A single histidine sits among the hydrophobic and charged residues of the largely helical site considered here. The site belongs to a Tat pathway signal sequence domain protein from an unclassified Neisseria, and the binder was a nanobody. All structures and binding outcomes were computed, and none was measured.

Target sequence: MKTTVLTTALAALTLAALPAAGAEENANRRACRLGAELFYIINDAAINGQTEQQAMSRAENAVTQKFPGAGQELYHRLRDSGHLAQKFREMKSFDQTADKNIGTADKLRRNKESYAQALQKCAAEN

Starting nanobody: QVQLVESGGGLVQAEGSLRLSCLVSGDIFGAFAIGWYRQAPGKQREFVARIFLGIILQYADSVRGRFTISKDNSKKTLYLQMGSLQPEDTAVYYCRLSGFDDYWGQGTQVTVSS

Co-folded model of the target and the binder:
């Protein structure tokens, strides 16, 4: 398993965890994956103390890489409305006040776990 | 902690309308989606409608054009306006918030008689 994990983890991530991108993905699943990705990125940026500009740049880069076509169009509407930036500011405020007693490593782990669970639900429910 | 309390269910005749409410208590800033699911007797719980990141609306095909999801942030309330109701819409309707954790309400019964 571990020596095949480089190939099998990439192939297993490619075969099991990386659904085929493109025209065959239904719109609900694509929107679900996009929401999970953006939530993960802006929350990770907030936990790491990044600026709004850094968080928005990270979101743009990830969408360009992972969400071509209709997914990118959906992201542009979310970006241009200002709602994504507002959600980041809300997450940064939450991280600095309500969630201040949780260590940074635990916050990062919780965010990764939430992202993985969200992707599984996107596949199962759409 | 987040709590979700649904209300507005009841008995209605076919072609009628109902509006469901979900009162959200607690801090929802960690949420990426909030929405409605339903479960008819003997069936699996199914997605009805959802709002992603506050502005992206999604609907199940079976309710598109008949149901409208919305929210009022000042009242911390999610709504489902259900129109042109049919007997097959009979179910327990659940509010769900997805984020760091998943939260579910207790459900509210909707019964559509013919």
């Amino acid at each position: 398993m571990k020596t095949t994990v480089l190939t099998t983890a990439l192939a297993a991530l490619t075969l099991a965890a990386l659904p085929a991108a493109g025209a065959e993905e239904n719109a609900n699943r694509r929107a679900c994956r996009l929401g999970a990705e953006l939530f993960y990125i802006i929350n990770d940026a907030a936990i790491n103390g990044q600026t709004e500009q850094q968080a928005m740049s990270r979101a743009e880069n990830a969408v360009t890489q992972k969400f071509p076509g209709a997914g990118q169009e959906l992201y542009h509407r979310l970006r241009d409305s200002g709602h994504l930036a507002q959600k980041f500011r809300e997450m940064k405020s939450f991280d600095q006040t309500a969630d201040k007693n949780i260590g940074t490593a635990d916050k990062l782990r919780r965010n990764k776990e939430s992202y993985a669970q969200a992707l599984q639900k996107c596949a199962a429910e759409n | 902690q987040v709590q979700l309390v649904e209300s507005g269910g009841g008995l209605v005749q076919a072609e009628g309308s109902l509006r469901l409410s979900c009162l959200v208590s607690g801090d929802i800033f960690g949420a990426f989606a909030i929405g409605w699911y339903r479960q008819a007797p003997g069936k699996q719980r199914e997605f009805v409608a959802r709002i992603f990141l506050g502005i992206i609306l999604q609907y199940a095909d079976s309710v598109r054009g008949r149901f409208t999801i919305s929210k009022d942030n000042s009242k911390k309330t999610l709504y489902l306006q259900m129109g042109s109701l049919q007997p097959e819409d009979t179910a327990v309707y659940y509010c769900r918030l997805s984020g760091f954790d998943d939260y579910w309400g207790q459900g509210t019964q909707v019964t559509v008689s013919s």

Residues were numbered sequentially along each chain, without an antibody numbering scheme. Every mutation was in the binder, and each mutant was compared with the best design so far, termed the reference.

## Mutant 1: p.Gly54Arg

Gly54 in CDR2 had no assignable contacts, because the starting design lacked a reliable pose. For p.Gly54Arg, binding was expected to be weaker than the reference's. The mutant could not be placed confidently either, leaving the cause unclear, and was dropped.

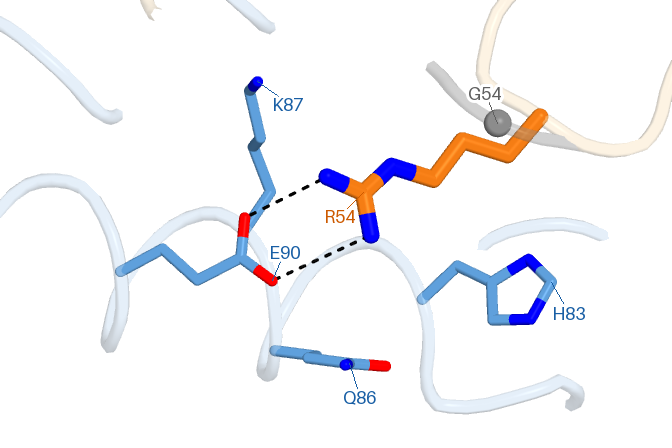
The p.Gly54Arg site near target His83, Gln86, Lys87 and Glu90, with the old side chain gray, the new one orange and target residues blue. Each close-up shows one of several predicted models, with close polar atoms joined by dashes; only those that persist from model to model count as bonds in the text.

## Mutant 2: p.Phe29Ala/p.Ile55Thr

Phe29 in CDR1 and Ile55 in CDR2 likewise had no known partners. With both replaced, the binder was predicted to bind more avidly, and it became the reference. A defined pose emerged: Ala29 made a backbone hydrogen bond to target Lys87 and lay against Glu90 and Phe94, while Thr55 hydrogen-bonded to target His83. Reduced bulk or the new hydroxyl may have helped, but their effects were not separated.

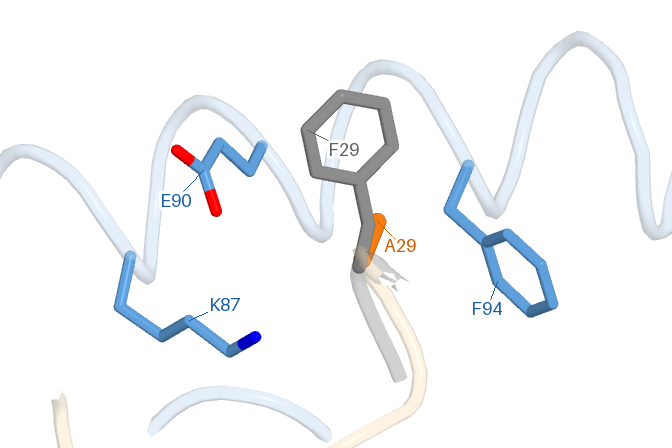
The p.Phe29Ala site with target Lys87, Glu90 and Phe94.

## Mutant 3: p.Leu57Ile

Leu57 in CDR2 made no consistent target contact. The predicted effect of p.Leu57Ile was an improvement, and it was retained. Ile57 also stayed clear of the target, while Thr55 reached target Leu78 and Ala29 lost its hydrogen bond. These changes did not readily explain the gain.

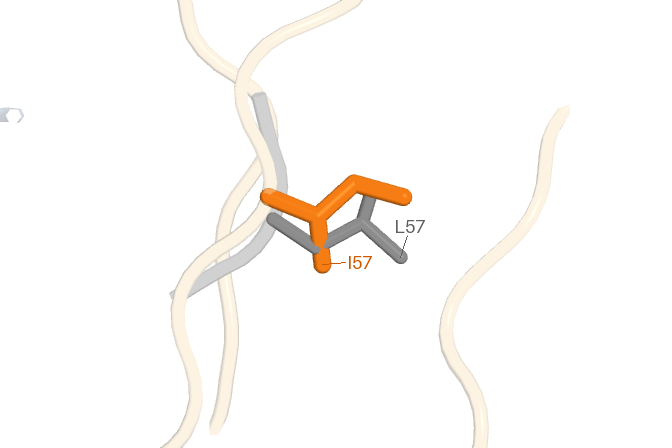
The p.Leu57Ile site, with no target residue near enough to draw.

## Mutant 4: p.Phe52Ile

Phe52 in CDR2 rested on target Ala31 and Cys32. Modelled binding strength for p.Phe52Ile was far higher than for the reference, which it replaced. Ile52 met target Cys32 and Gly35, Ala29 regained its bond, and framework Phe47 reached target Glu125, although some other contacts lapsed. The smaller, branched side chain probably fitted this helix face better than a ring.

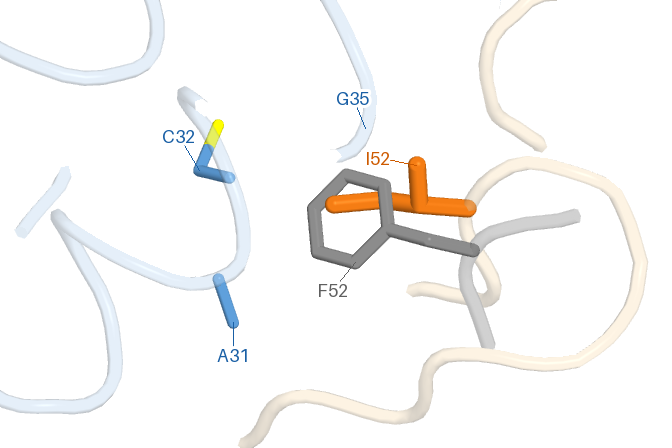
The p.Phe52Ile site with target Ala31, Cys32 and Gly35.

## Mutant 5: p.Asp27Ile/p.Leu53Glu

Asp27 in CDR1 touched target Phe94, and Leu53 in CDR2 lay against target Gly35, Leu38, Phe39 and Lys87. Computed binding for the pair came out far weaker, and it was discarded. No reliable pose remained. Burying a carboxylate in a mostly hydrophobic patch was a plausible cause, although p.Asp27Ile may have contributed.

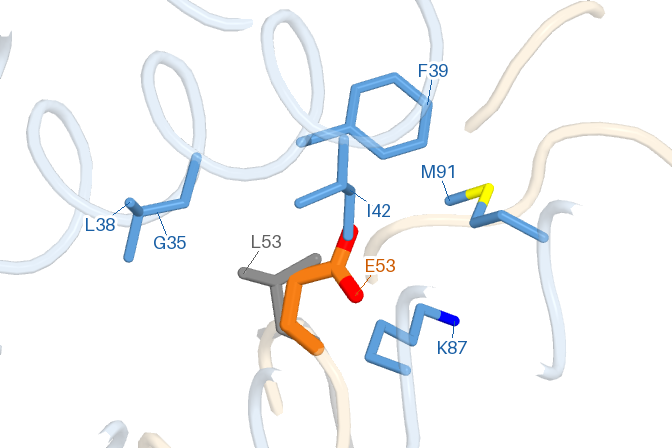
The p.Leu53Glu variant overlaid on the earlier pose, with target Gly35, Leu38, Phe39 and Lys87 among the residues drawn.

## Mutant 6: p.Gly54Asn/p.Tyr59Gly

In CDR2, Gly54 had no stable partner and Tyr59 only grazed target Asn28. This mutant was expected to bind more strongly, and both mutations were carried forward. In a shifted pose, Asn54 contacted target His83 and made a backbone hydrogen bond to it, Thr55 bonded to the same histidine, and Ile28 bonded to target Lys87. Gly59 remained marginal. The added polar contacts may have helped, though neither mutation could be credited alone.

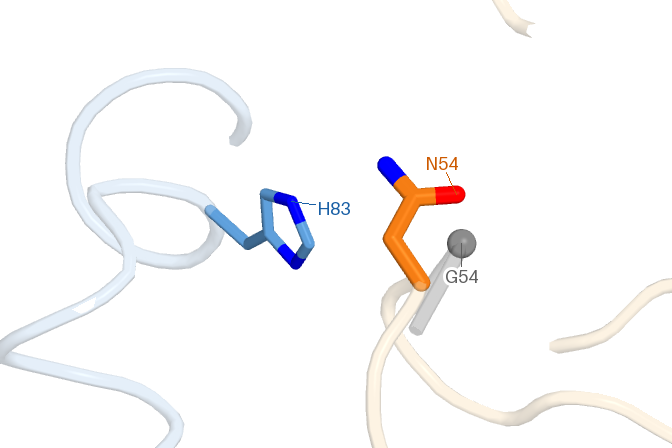
The p.Gly54Asn site with target His83.

## Mutant 7: p.Thr55Ile

Thr55 touched target Leu78 and hydrogen-bonded to His83. With p.Thr55Ile, the binder was predicted to bind much as before, so the reference stood. Ile55 packed against target Arg77, Leu78 and His83, but positions 54 and 55 both lost their hydrogen bonds. Added packing apparently offset that loss.

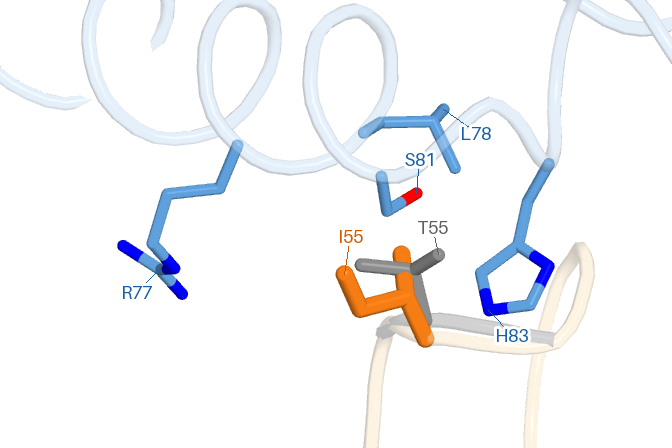
The p.Thr55Ile site with target Arg77, Leu78, Ser81 and His83.

## Mutant 8: p.Gly99Asn

Gly99 in CDR3 made a backbone hydrogen bond to target Ser114. A large impairment was predicted for p.Gly99Asn, which was not kept. Asn99 merely brushed target Phe39 and Ser114, the pose moved, and Ile28 and Ala29 lost their bonds to target Lys87. Glycine probably permitted a close approach or backbone conformation that asparagine did not.

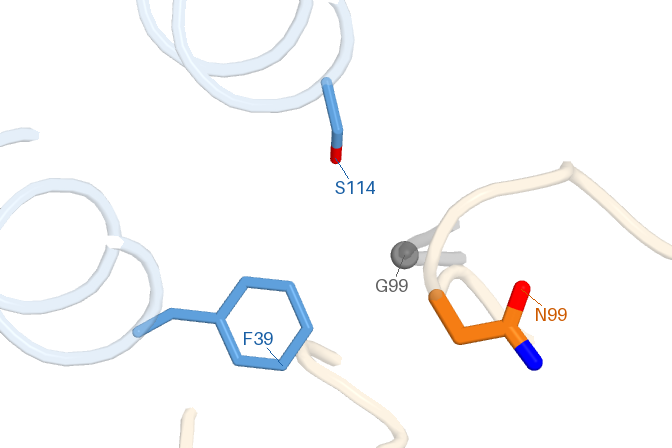
The p.Gly99Asn site with target Phe39 and Ser114.

## Mutant 9: p.Arg50Tyr

Arg50 in CDR2 formed a salt bridge with target Glu125. Modelled binding strength for p.Arg50Tyr was far lower, and arginine was retained. Tyr50 scarcely reached the glutamate in the altered pose. A neutral ring presumably could not substitute for the charge pair.

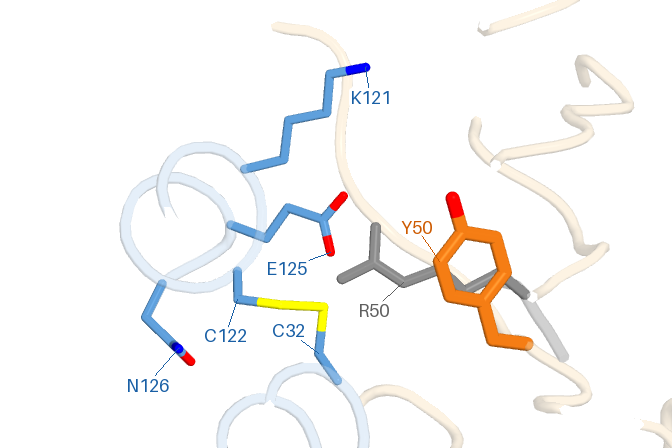
The p.Arg50Tyr site with target Cys32, Lys121, Cys122, Glu125 and Asn126.

## Mutant 10: p.Ile28Thr

Ile28 in CDR1 made a backbone hydrogen bond to target Lys87. With p.Ile28Thr, computed binding came out about equal, leaving the reference unchanged. Thr28 kept the bond despite a shift in pose, suggesting that the main chain mattered more here than the side chain.

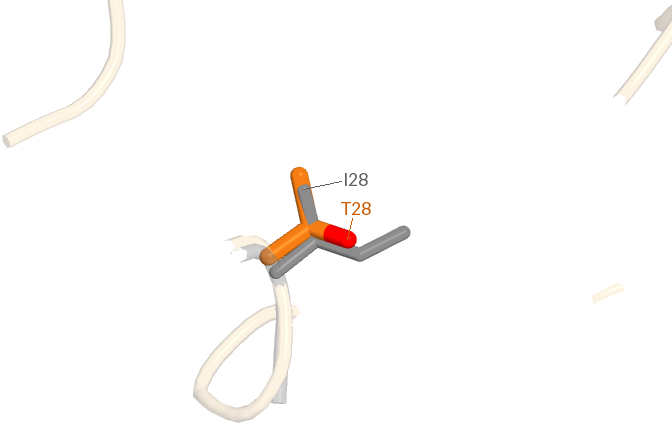
The p.Ile28Thr site, with no target residue near enough to draw.

## Mutant 11: p.Gln58Tyr

Gln58 in CDR2 hydrogen-bonded to the backbone of target Asn28. Binding of p.Gln58Tyr was expected to be on par with the reference's, and it was not adopted. Tyr58 lay across target Asn28, Ala31 and Cys32, and Gly59 gained a backbone bond to Asn28, while Phe47 and Ile56 each lost a contact. Gains and losses seemed to cancel.

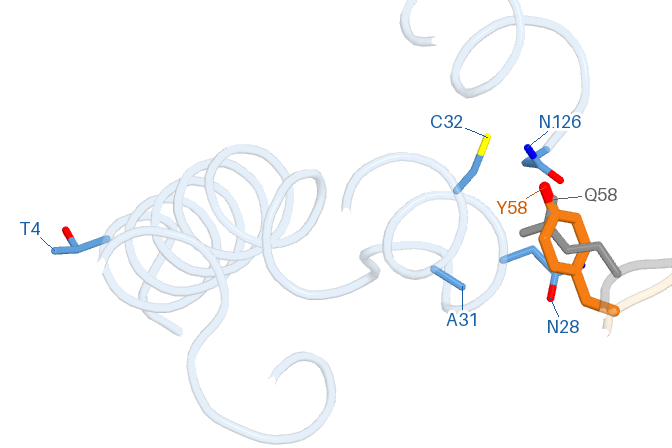
The p.Gln58Tyr site with target Asn28, Ala31 and Cys32 among the residues drawn.

## Mutant 12: p.Phe100Ile

Phe100 in CDR3 nestled among target Phe39, Asn43, Met91, Arg110, Asn111 and Ser114. With p.Phe100Ile, the binder was predicted to bind less avidly, and phenylalanine stayed. Ile100 reached only Phe39, Arg110 and Asn111 of these, probably underfilling the pocket. Asp101 gained a salt bridge to target Arg110, but Arg96 lost its bridge to target Glu125.

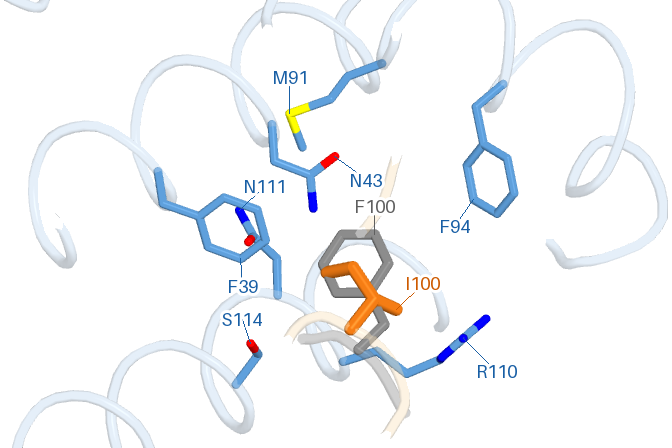
The p.Phe100Ile site with target Phe39, Asn43, Met91, Phe94, Arg110, Asn111 and Ser114.

## Mutant 13: p.Thr55Ile/p.Gln58Asn

Thr55 and Gln58 hydrogen-bonded to target His83 and Asn28, respectively. The predicted effect of replacing both was an impairment, and the pair was set aside. Ile55 lay against target Leu74 and Leu78, Asn58 made a backbone bond to target Asn28, and Asn54 lost its bond to His83. Since p.Thr55Ile alone had been neutral, the shorter side chain at position 58, or the combination, may have been responsible.

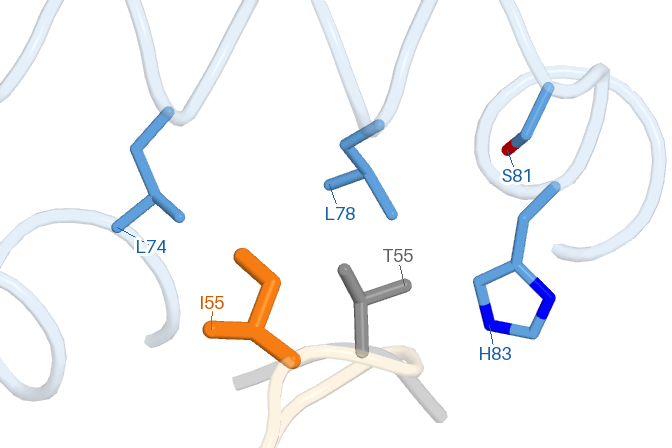
The p.Thr55Ile site in the double mutant, with target Leu74, Leu78, Ser81 and His83.

## Mutant 14: p.Leu53Ile

Leu53 now rested on target Gly35 and Phe39. Modelled binding strength for p.Leu53Ile was lower, so leucine was kept. Ile53 touched target Leu38 and Phe39, while Ile28 and Asn54 lost their backbone bonds. Because the two side chains are isomers, shape probably mattered as well as hydrophobicity.

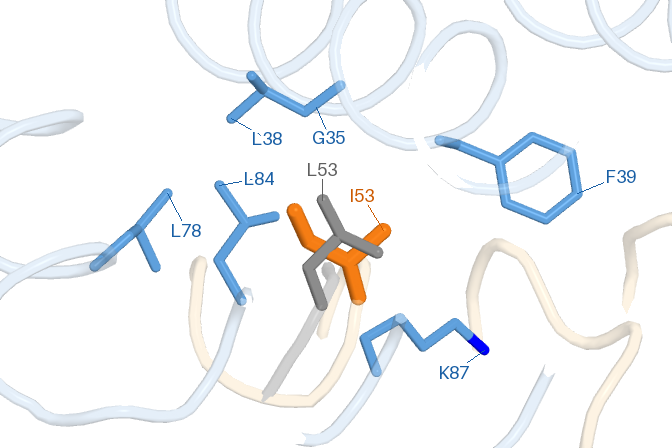
The p.Leu53Ile site with target Gly35, Leu38, Phe39, Leu78, Leu84 and Lys87.

## Mutant 15: p.Ala31Leu/p.Leu53Ala

Binder Ala31 in CDR1 made a backbone hydrogen bond to target Lys87, and Leu53 covered target Gly35 and Phe39. Computed binding for this pair came out far weaker, and it was discarded. The binder could no longer be placed reliably. Crowding at position 31, a cavity at position 53, or both could have been the cause.

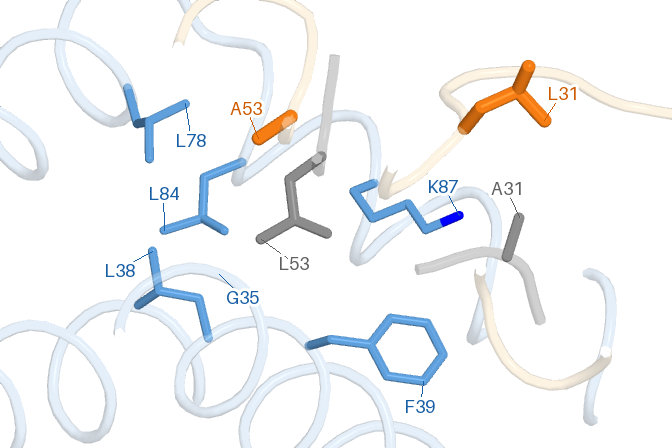
The p.Leu53Ala/p.Ala31Leu mutant with target Gly35, Leu38, Phe39, Leu78, Leu84 and Lys87.

## Mutant 16: p.Gln58Asn/p.Gly59Tyr

Gln58 bonded to the backbone of target Asn28, which Gly59 only skimmed. Binding was expected to match that of the reference, which remained in place. Asn58 touched target Asn28, and Tyr59 made a backbone bond to it. Arg50 exchanged its salt bridge for hydrogen bonds to target Asn28 and Asn126, which perhaps compensated.

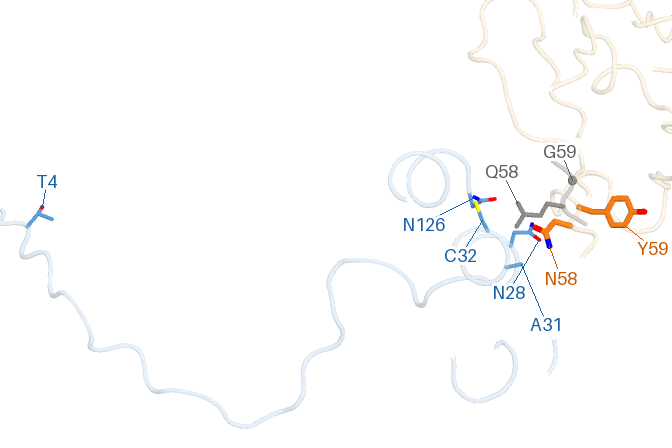
The p.Gln58Asn/p.Gly59Tyr sites with target Asn28, Ala31, Cys32 and Asn126 among the residues drawn.

## What the predictions favored

The best design was mutant 6, carrying p.Phe29Ala/p.Phe52Ile/p.Gly54Asn/p.Ile55Thr/p.Leu57Ile/p.Tyr59Gly. It had a confidently modelled interface and was predicted to bind far better than the starting nanobody.

Final sequence: QVQLVESGGGLVQAEGSLRLSCLVSGDIAGAFAIGWYRQAPGKQREFVARIILNTIIQGADSVRGRFTISKDNSKKTLYLQMGSLQPEDTAVYYCRLSGFDDYWGQGTQVTVSS

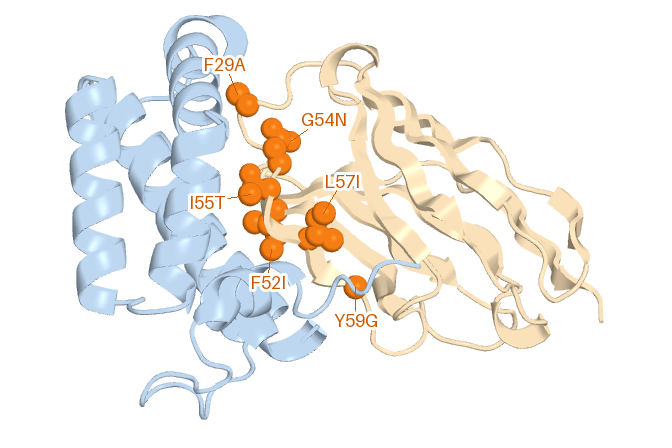
The final complex, with the target pale blue, the binder pale orange and side chains differing from the start as orange spheres.

The predictions favored closely fitted hydrophobic side chains on the helix bearing target Cys32, Gly35 and Phe39: isoleucine at binder position 52, leucine at 53 and phenylalanine at 100. Around them, binder Arg50 and Arg96 paired with target Glu125, the CDR1 backbone at positions 28, 29 and 31 held target Lys87, and Gly99 bonded to target Ser114. Binder Asn54 and Thr55 offered polar partners to target His83, while positions 28, 55 and 58 each tolerated a single substitution.

The changes to avoid, by prediction, were a ring at binder position 52, tyrosine in place of Arg50, asparagine in place of Gly99, and isoleucine at 53 or 100. Glutamate and alanine at position 53 also appeared unfavorable, although each was tested only alongside another mutation.